Engineer: The target is the DUF1549 domain-containing protein from Bythopirellula: MVALLCFCILPTNGQQSIGPDTQQGRQLSLKQQLTLGLKAVTPSDKEFIDLVVLRVEQGKLPRSLVDSTFLWARQRADAKSYSRSLRPMVYFKPGLIARTKKLHIEL

The starting nanobody, numbered sequentially, is: QVQLQESGGGLVQAGGSLRLSCAASGSSASLEVMGWYRQAPGKQRELVAVIYETYPSYADSVKGRFTISRDNAKNTVYLQMDSLRPEDTAVYYCNADPADQPFPSYWGQGTQVTVSS

The predicted pose of the binder on its target:
């Protein structure tokens, strides 16, 4: 069923995309993606994720920076011998803070 | 290529303090993330703290008691351990990830910390 996901919209009109409601129903929200992928279990983790999601929704934090930091954090956690027990969140938070400060983006 | 040497472990009474140091030597490659892990007998190795540049992150069990810091000029990471508890007893391992190669990580040989009640 790869063709169903590839180029997920056939352009039939000028603005062809999966609609906002449909796209949200087909994909995990950013909050869900970060919560699950970073194994965020503590209230402190969840508060940070909520802040990140808010800043992305406000257009103040680039989604691409969040995505690259998310992948980086997971890769580092997975590279450790104990990746199952190591939560990628421990890399994500300091990594994103450092990268946003370098770009003068307030979190 | 990078060698990590821990120091500062030992025996201390509960409520006491220790400061661990880990000096990195070898390759000139920048170390992006440094940190501390620990392993108690019969348990899996667990993260204690990491530091990316100057930005720390801690395991919940040590927040408020342990402080990680880094001296880039000496290529050294420190772990200040205050209000020590018997459950902090473990071998503490230094870890470093270079910026240019996220794998493999470098590991020290470990230093024993024993907290008596």
């Amino acid at each position: 069923m790869v063709a169903l996901l590839c180029f997920c919209i056939l352009p039939t009109n000028g603005q062809q995309s999966i609609g906002p409601d449909t796209q949200q129903g087909r994909q995990l929200s950013l909050k869900q993606q970060l919560t699950l992928g970073l194994k965020a279990v503590t209230p402190s983790d969840k508060e940070f994720i909520d802040l990140v999601v808010l800043r992305v929704e406000q257009g103040k934090l680039p989604r691409s920076l969040v995505d690259s930091t998310f992948l980086w954090a997971r890769q580092r956690a997975d590279a450790k011998s104990y990746s199952r027990s190591l939560r990628p969140m421990v890399y994500f938070k300091p990594g994103l803070i450092a990268r946003t400060k370098k770009l003068h983006i307030e979190l | 290529q990078v060698q990590l040497q821990e120091s500062g472990g030992g025996l201390v009474q509960a409520g006491g303090s220790l400061r661990l140091s880990c000096a990195a030597s070898g390759s000139s490659a920048s170390l992006e993330v440094m940190g501390w892990y620990r392993q108690a007998p019969g348990k899996q190795r667990e993260l204690v703290a990491v530091i990316y540049e100057t930005y720390p992150s801690y395991a919940d069990s040590v927040k408020g008691r342990f402080t990680i810091s880094r001296d880039n000029a000496k290529n050294t990471v420190y772990l200040q351990m205050d209000s020590l508890r018997p459950e902090d007893t473990a071998v503490y391992y230094c870890n470093a990830d270079p910026a240019d190669q996220p794998f493999p990580s470098y590991w020290g040989q470990g230093t024993q910390v024993t907290v008596s009640s």

Analyst: All structures and binding effects here are computed, not measured.

Engineer: What does D97W do? The binder's D97, in CDR3, lies against target R76 and forms salt bridges with R76 and K80.

Analyst: Predicted affinity is far lower, and the mutant cannot be placed reliably. The likely cause is losing the negative charge that pairs with both basic residues.

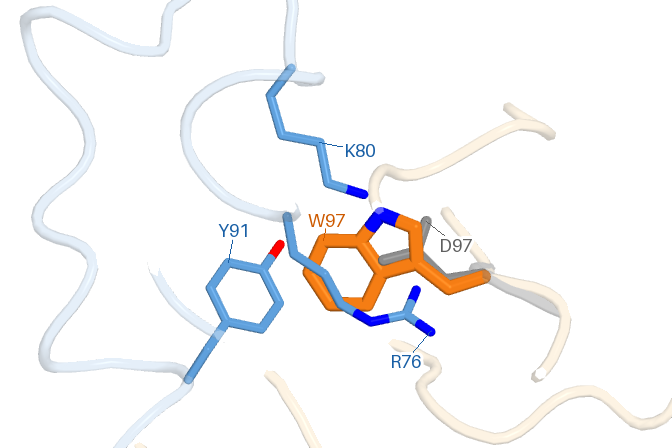
D97W is overlaid on the earlier pose near target R76 and K80, with the old side chain gray, the new one orange and target residues blue. Dashes in these pictures mark polar contacts in a single prediction; the text goes by what most predictions agree on, which may be fewer bonds.

Engineer: And D97N/S105N? It keeps the shape of D97 and replaces a CDR3 serine that hydrogen-bonds to target K80.

Analyst: Computed binding goes down sharply, with no dependable structure. Asparagine cannot form salt bridges, which suggests shape is not enough, though S105N may contribute.

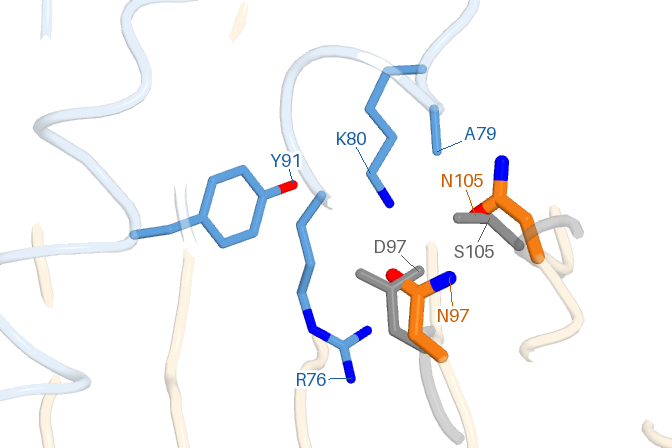
D97N/S105N is overlaid on the earlier pose beside target R76, A79 and K80.

Engineer: In CDR2, Y55 covers target P94, I97 and A98, while F103 in CDR3 meets target A79. What about Y55N/F103W?

Analyst: It is expected to be a much weaker binder. Its placement is uncertain. Asparagine probably covers that nonpolar patch poorly, but the two effects cannot be separated.

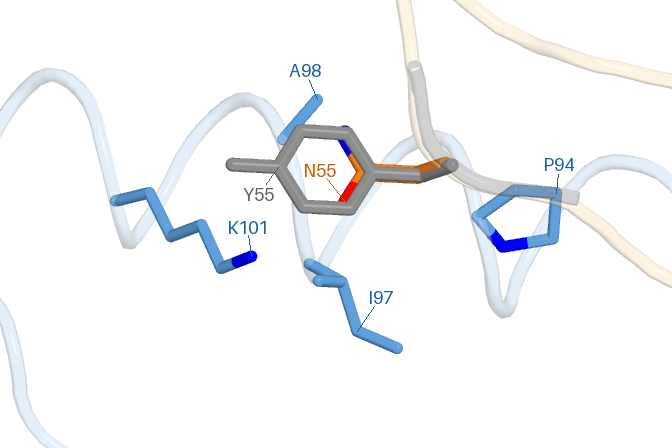
Y55N is shown with target P94, I97, A98 and K101.

Engineer: How does D97F fare, with a phenyl ring replacing the acid that bridges target R76 and K80?

Analyst: It is predicted to be strongly deleterious and gives no trustworthy complex. As with tryptophan and asparagine, the missing charge is the simplest explanation.

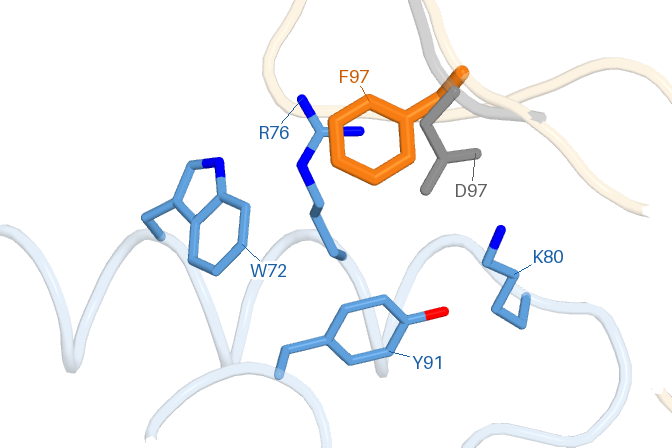
D97F is overlaid on the earlier pose among target W72, R76, K80 and Y91.

Engineer: S57, in CDR2, hydrogen-bonds to the backbone of target V90 and rests against V90 and P94. What happens with S57N?

Analyst: Predicted affinity is lower. The new contacts are unresolved, but a longer side chain may not fit so near the target helix.

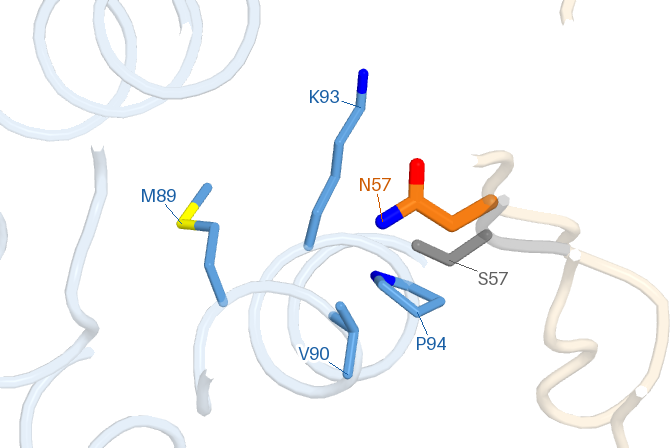
S57N is shown beside target V90, K93 and P94.

Engineer: What about V50K/N95L? V50 in CDR2 contacts target Y91, and N95 in CDR3 hydrogen-bonds to target K80.

Analyst: This mutant is far less likely to bind, by the model, and has no settled orientation. Burying a lysine could be costly, as could losing the hydrogen bond to K80.

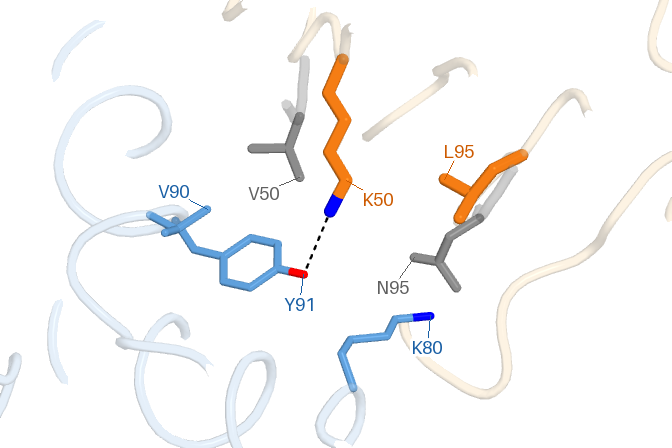
V50K/N95L is shown with target K80, V90 and Y91.

Engineer: V33, in CDR1, nestles against target W72 and Y91. What does V33N do?

Analyst: Computed binding falls steeply. No reliable complex emerges, but a polar amide presumably suits those aromatic rings less than a hydrocarbon does.

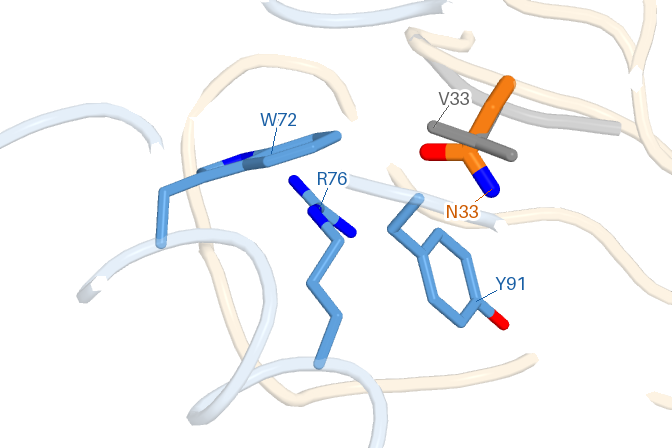
V33N is overlaid on the earlier pose near target W72 and Y91.

Engineer: And E32F/Y55R? E32 in CDR1 hydrogen-bonds to target W72 and pairs with R76, while binder Y55 covers the patch around target P94.

Analyst: Predicted affinity is much lower, and the geometry is uncertain. Removing an acid and adding a base may both be unfavorable against such a positive surface.

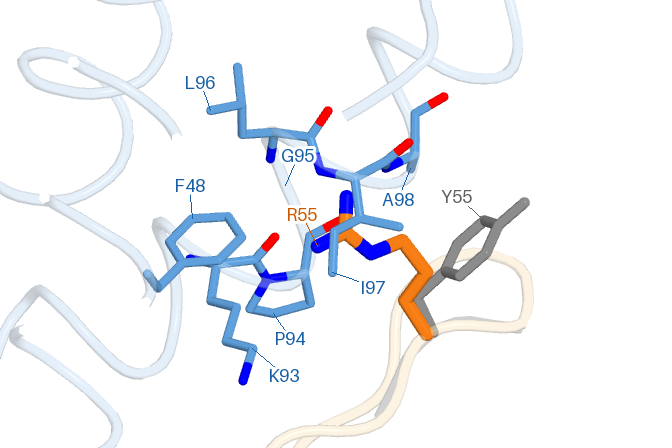
Y55R is overlaid on the earlier pose by target P94, I97 and A98.

Engineer: A99, in CDR3, has no lasting contact with the target. What comes of A99E?

Analyst: It is predicted to be beneficial and replaces the starting design as the running best. E99 only grazes target R76, so direct contacts explain little. Longer-range attraction to the basic surface is plausible.

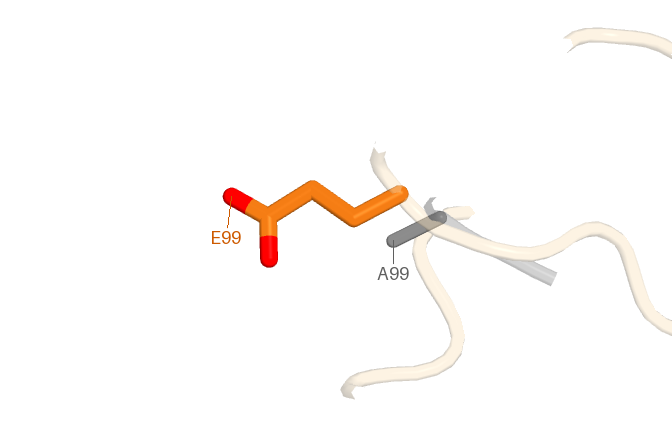
A99E is shown with no target residue close enough to draw.

Engineer: On that background, what about P102V/F103R? In CDR3, P102 brushes target Q75 and R76, and F103 leans on target A79.

Analyst: The pair is predicted to be about neutral and is not kept. V102 makes no steady contact and R103 only skims target R76, suggesting that neither original side chain is essential.

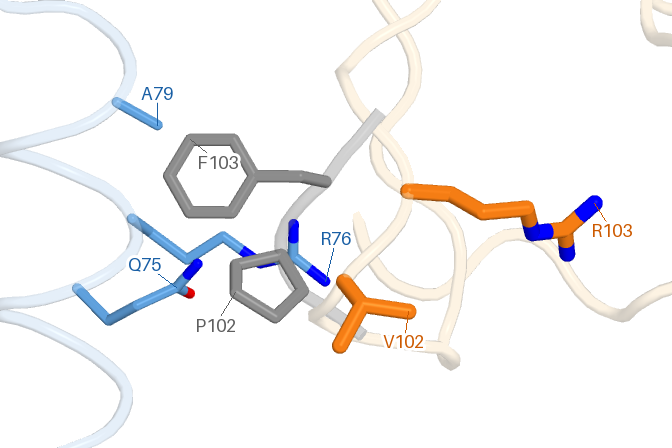
P102V/F103R is shown with target Q75, R76 and A79.

Engineer: Y52, in CDR2, contacts target W72, P94, G95 and A98 and hydrogen-bonds to target R99. Binder Y55 reaches target K101 as well as its usual patch. What does Y52R/Y55R do?

Analyst: It is expected to be a far weaker binder, with no credible placement. The arginines probably face repulsion from nearby basic target residues.

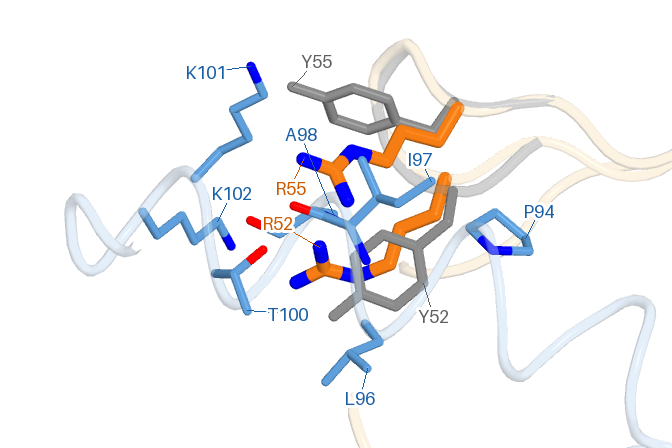
Y52R/Y55R is overlaid on the earlier pose near target P94, A98, K101 and K102.

Engineer: And P98F? The backbone of this CDR3 proline hydrogen-bonds to target R76.

Analyst: Computed binding goes down. F98 keeps that bond, so the contacts do not explain the loss. Proline may help hold the loop in shape.

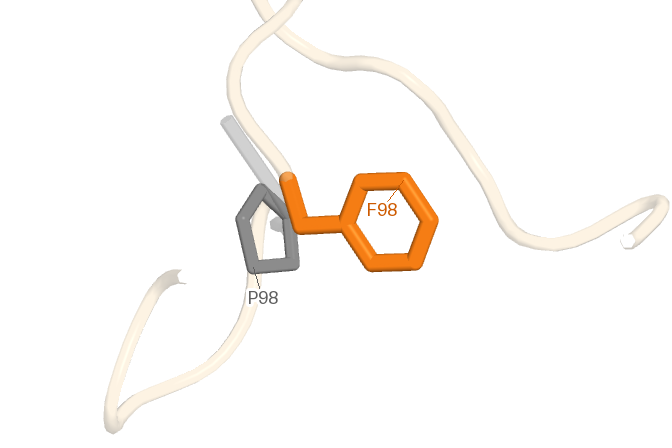
P98F is shown with no target residue within drawing distance.

Engineer: E53, in CDR2, forms a salt bridge with target K102, and binder S57 bonds to the backbone of target V90. How does E53K/S57T fare?

Analyst: By the model, it is much less likely to bind, and its contacts are unclear. The lysine may repel K102, or threonine's extra methyl may crowd the helix.

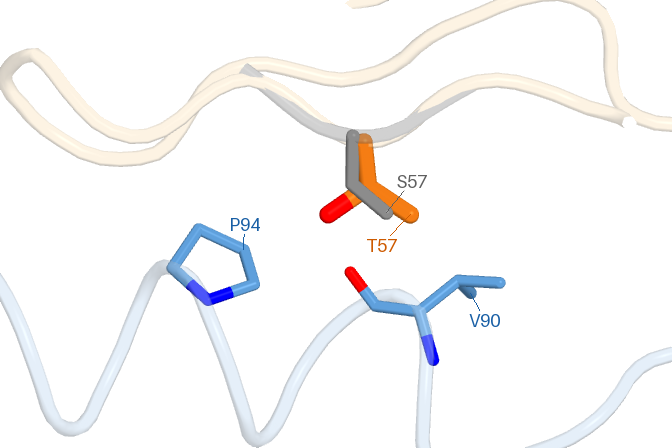
S57T is overlaid on the earlier pose beside target V90 and P94.

Engineer: What about N95W/P102E? Binder N95 hydrogen-bonds to target K80, while binder P102 lightly touches target Q75 and R76.

Analyst: Predicted affinity is far lower. W95 meets target L86, V90 and Y91, E102 finds no steady partner, and the binder shifts. Its D97 gains contacts with target K80 and Y91, but its E32 and Y37 lose hydrogen bonds to target W72 and Y91 respectively, and its V33 leaves W72. The bulky ring may pry the interface out of register.

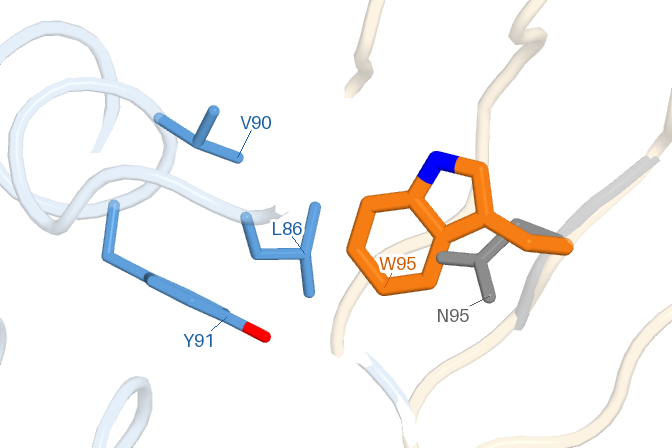
N95W is shown near target L86, V90 and Y91, with the old binder overlaid on the new pose.

Engineer: E53D/D97V changes the acid paired with target K102 and the one paired with target R76 and K80. What is the result?

Analyst: It is predicted to be highly deleterious, leaving no clear binding mode. That fits every other loss of charge at binder position 97, although shortening E53 could also matter.

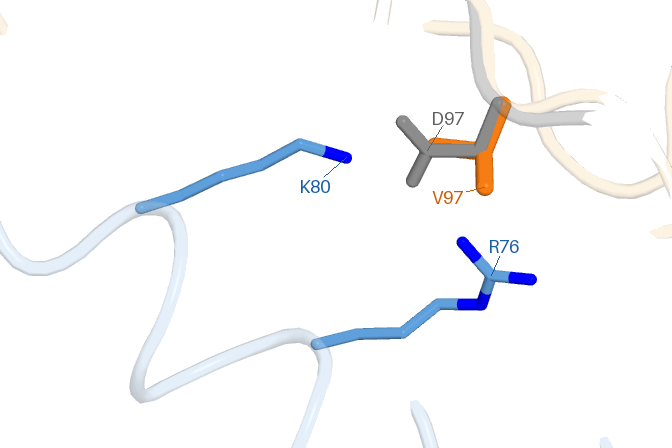
D97V is overlaid on the earlier pose beside target R76 and K80.

Engineer: And V33L/Y52A? In the running best, V33 touches target W72, R76 and Y91. Binder Y52 lies across target W72, P94, G95 and A98 and bonds to target R99.

Analyst: Computed binding goes up greatly, making this the running best, with A99E retained. L33 contacts target W72 and Y91, and A52 touches only target P94. Binder E53 now meets target A98 and binder E99 pairs with target K102, while binder E32 loses its bridge to target R76. A larger aliphatic group beside a smaller neighbor may let the loops settle better, but neither mutation can be credited alone.

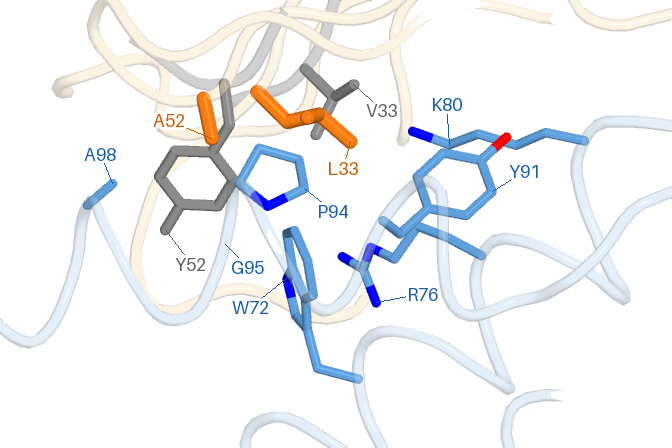
V33L/Y52A is shown with target W72, Y91, P94 and A98.

Engineer: What does P102A/S105W do? At this point, binder P102 and S105 make only glancing contact with target R76 and K80 respectively.

Analyst: It is expected to be a stronger binder, and both mutations are carried forward. A102 has no steady contact, W105 spreads over target Q75, R76, A79 and K80, and framework L47 gains contact with target Y91. The indole plausibly covers the nonpolar parts of those helix side chains, though its effect is not isolated.

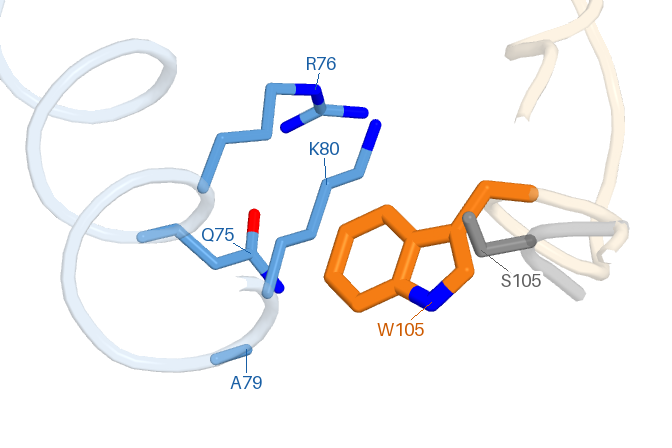
S105W is shown against target Q75, R76, A79 and K80.

Engineer: Which design is best overall?

Analyst: The one carrying V33L/Y52A/A99E/P102A/S105W. Its predicted affinity is far higher than the starting design's, and its interface is modelled with confidence.

Its sequence is: QVQLQESGGGLVQAGGSLRLSCAASGSSASLELMGWYRQAPGKQRELVAVIAETYPSYADSVKGRFTISRDNAKNTVYLQMDSLRPEDTAVYYCNADPEDQAFPWYWGQGTQVTVSS

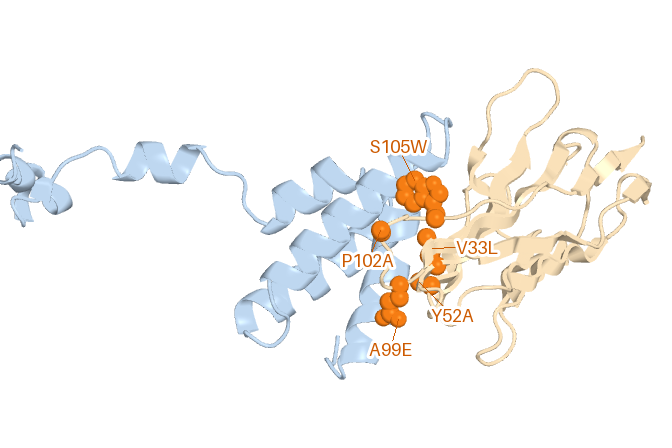
The final complex shows the target in pale blue and the binder in pale orange, with side chains that differ from the start as orange spheres.

Engineer: What does this target want from a binder?

Analyst: The predictions favor acids facing its basic residues. In the final complex, binder D97 pairs with target R76 and K80, binder E32 with target R99, and binder E99 with target K102. They also favor nonpolar cover: binder L33 and V50 at target Y91, binder Y55 around target P94, and binder W105 along the helix from target Q75 to K80. Compact polar residues suit binder positions 57 and 95, proline is preferred over phenylalanine at 98, and alanine works at 52 alongside L33.

The predictions argue against neutralizing binder D97, making position 33 polar, or enlarging 57. Added positive charge in CDR2 and bulk at 95 also look unfavorable, though that evidence comes only from paired mutations.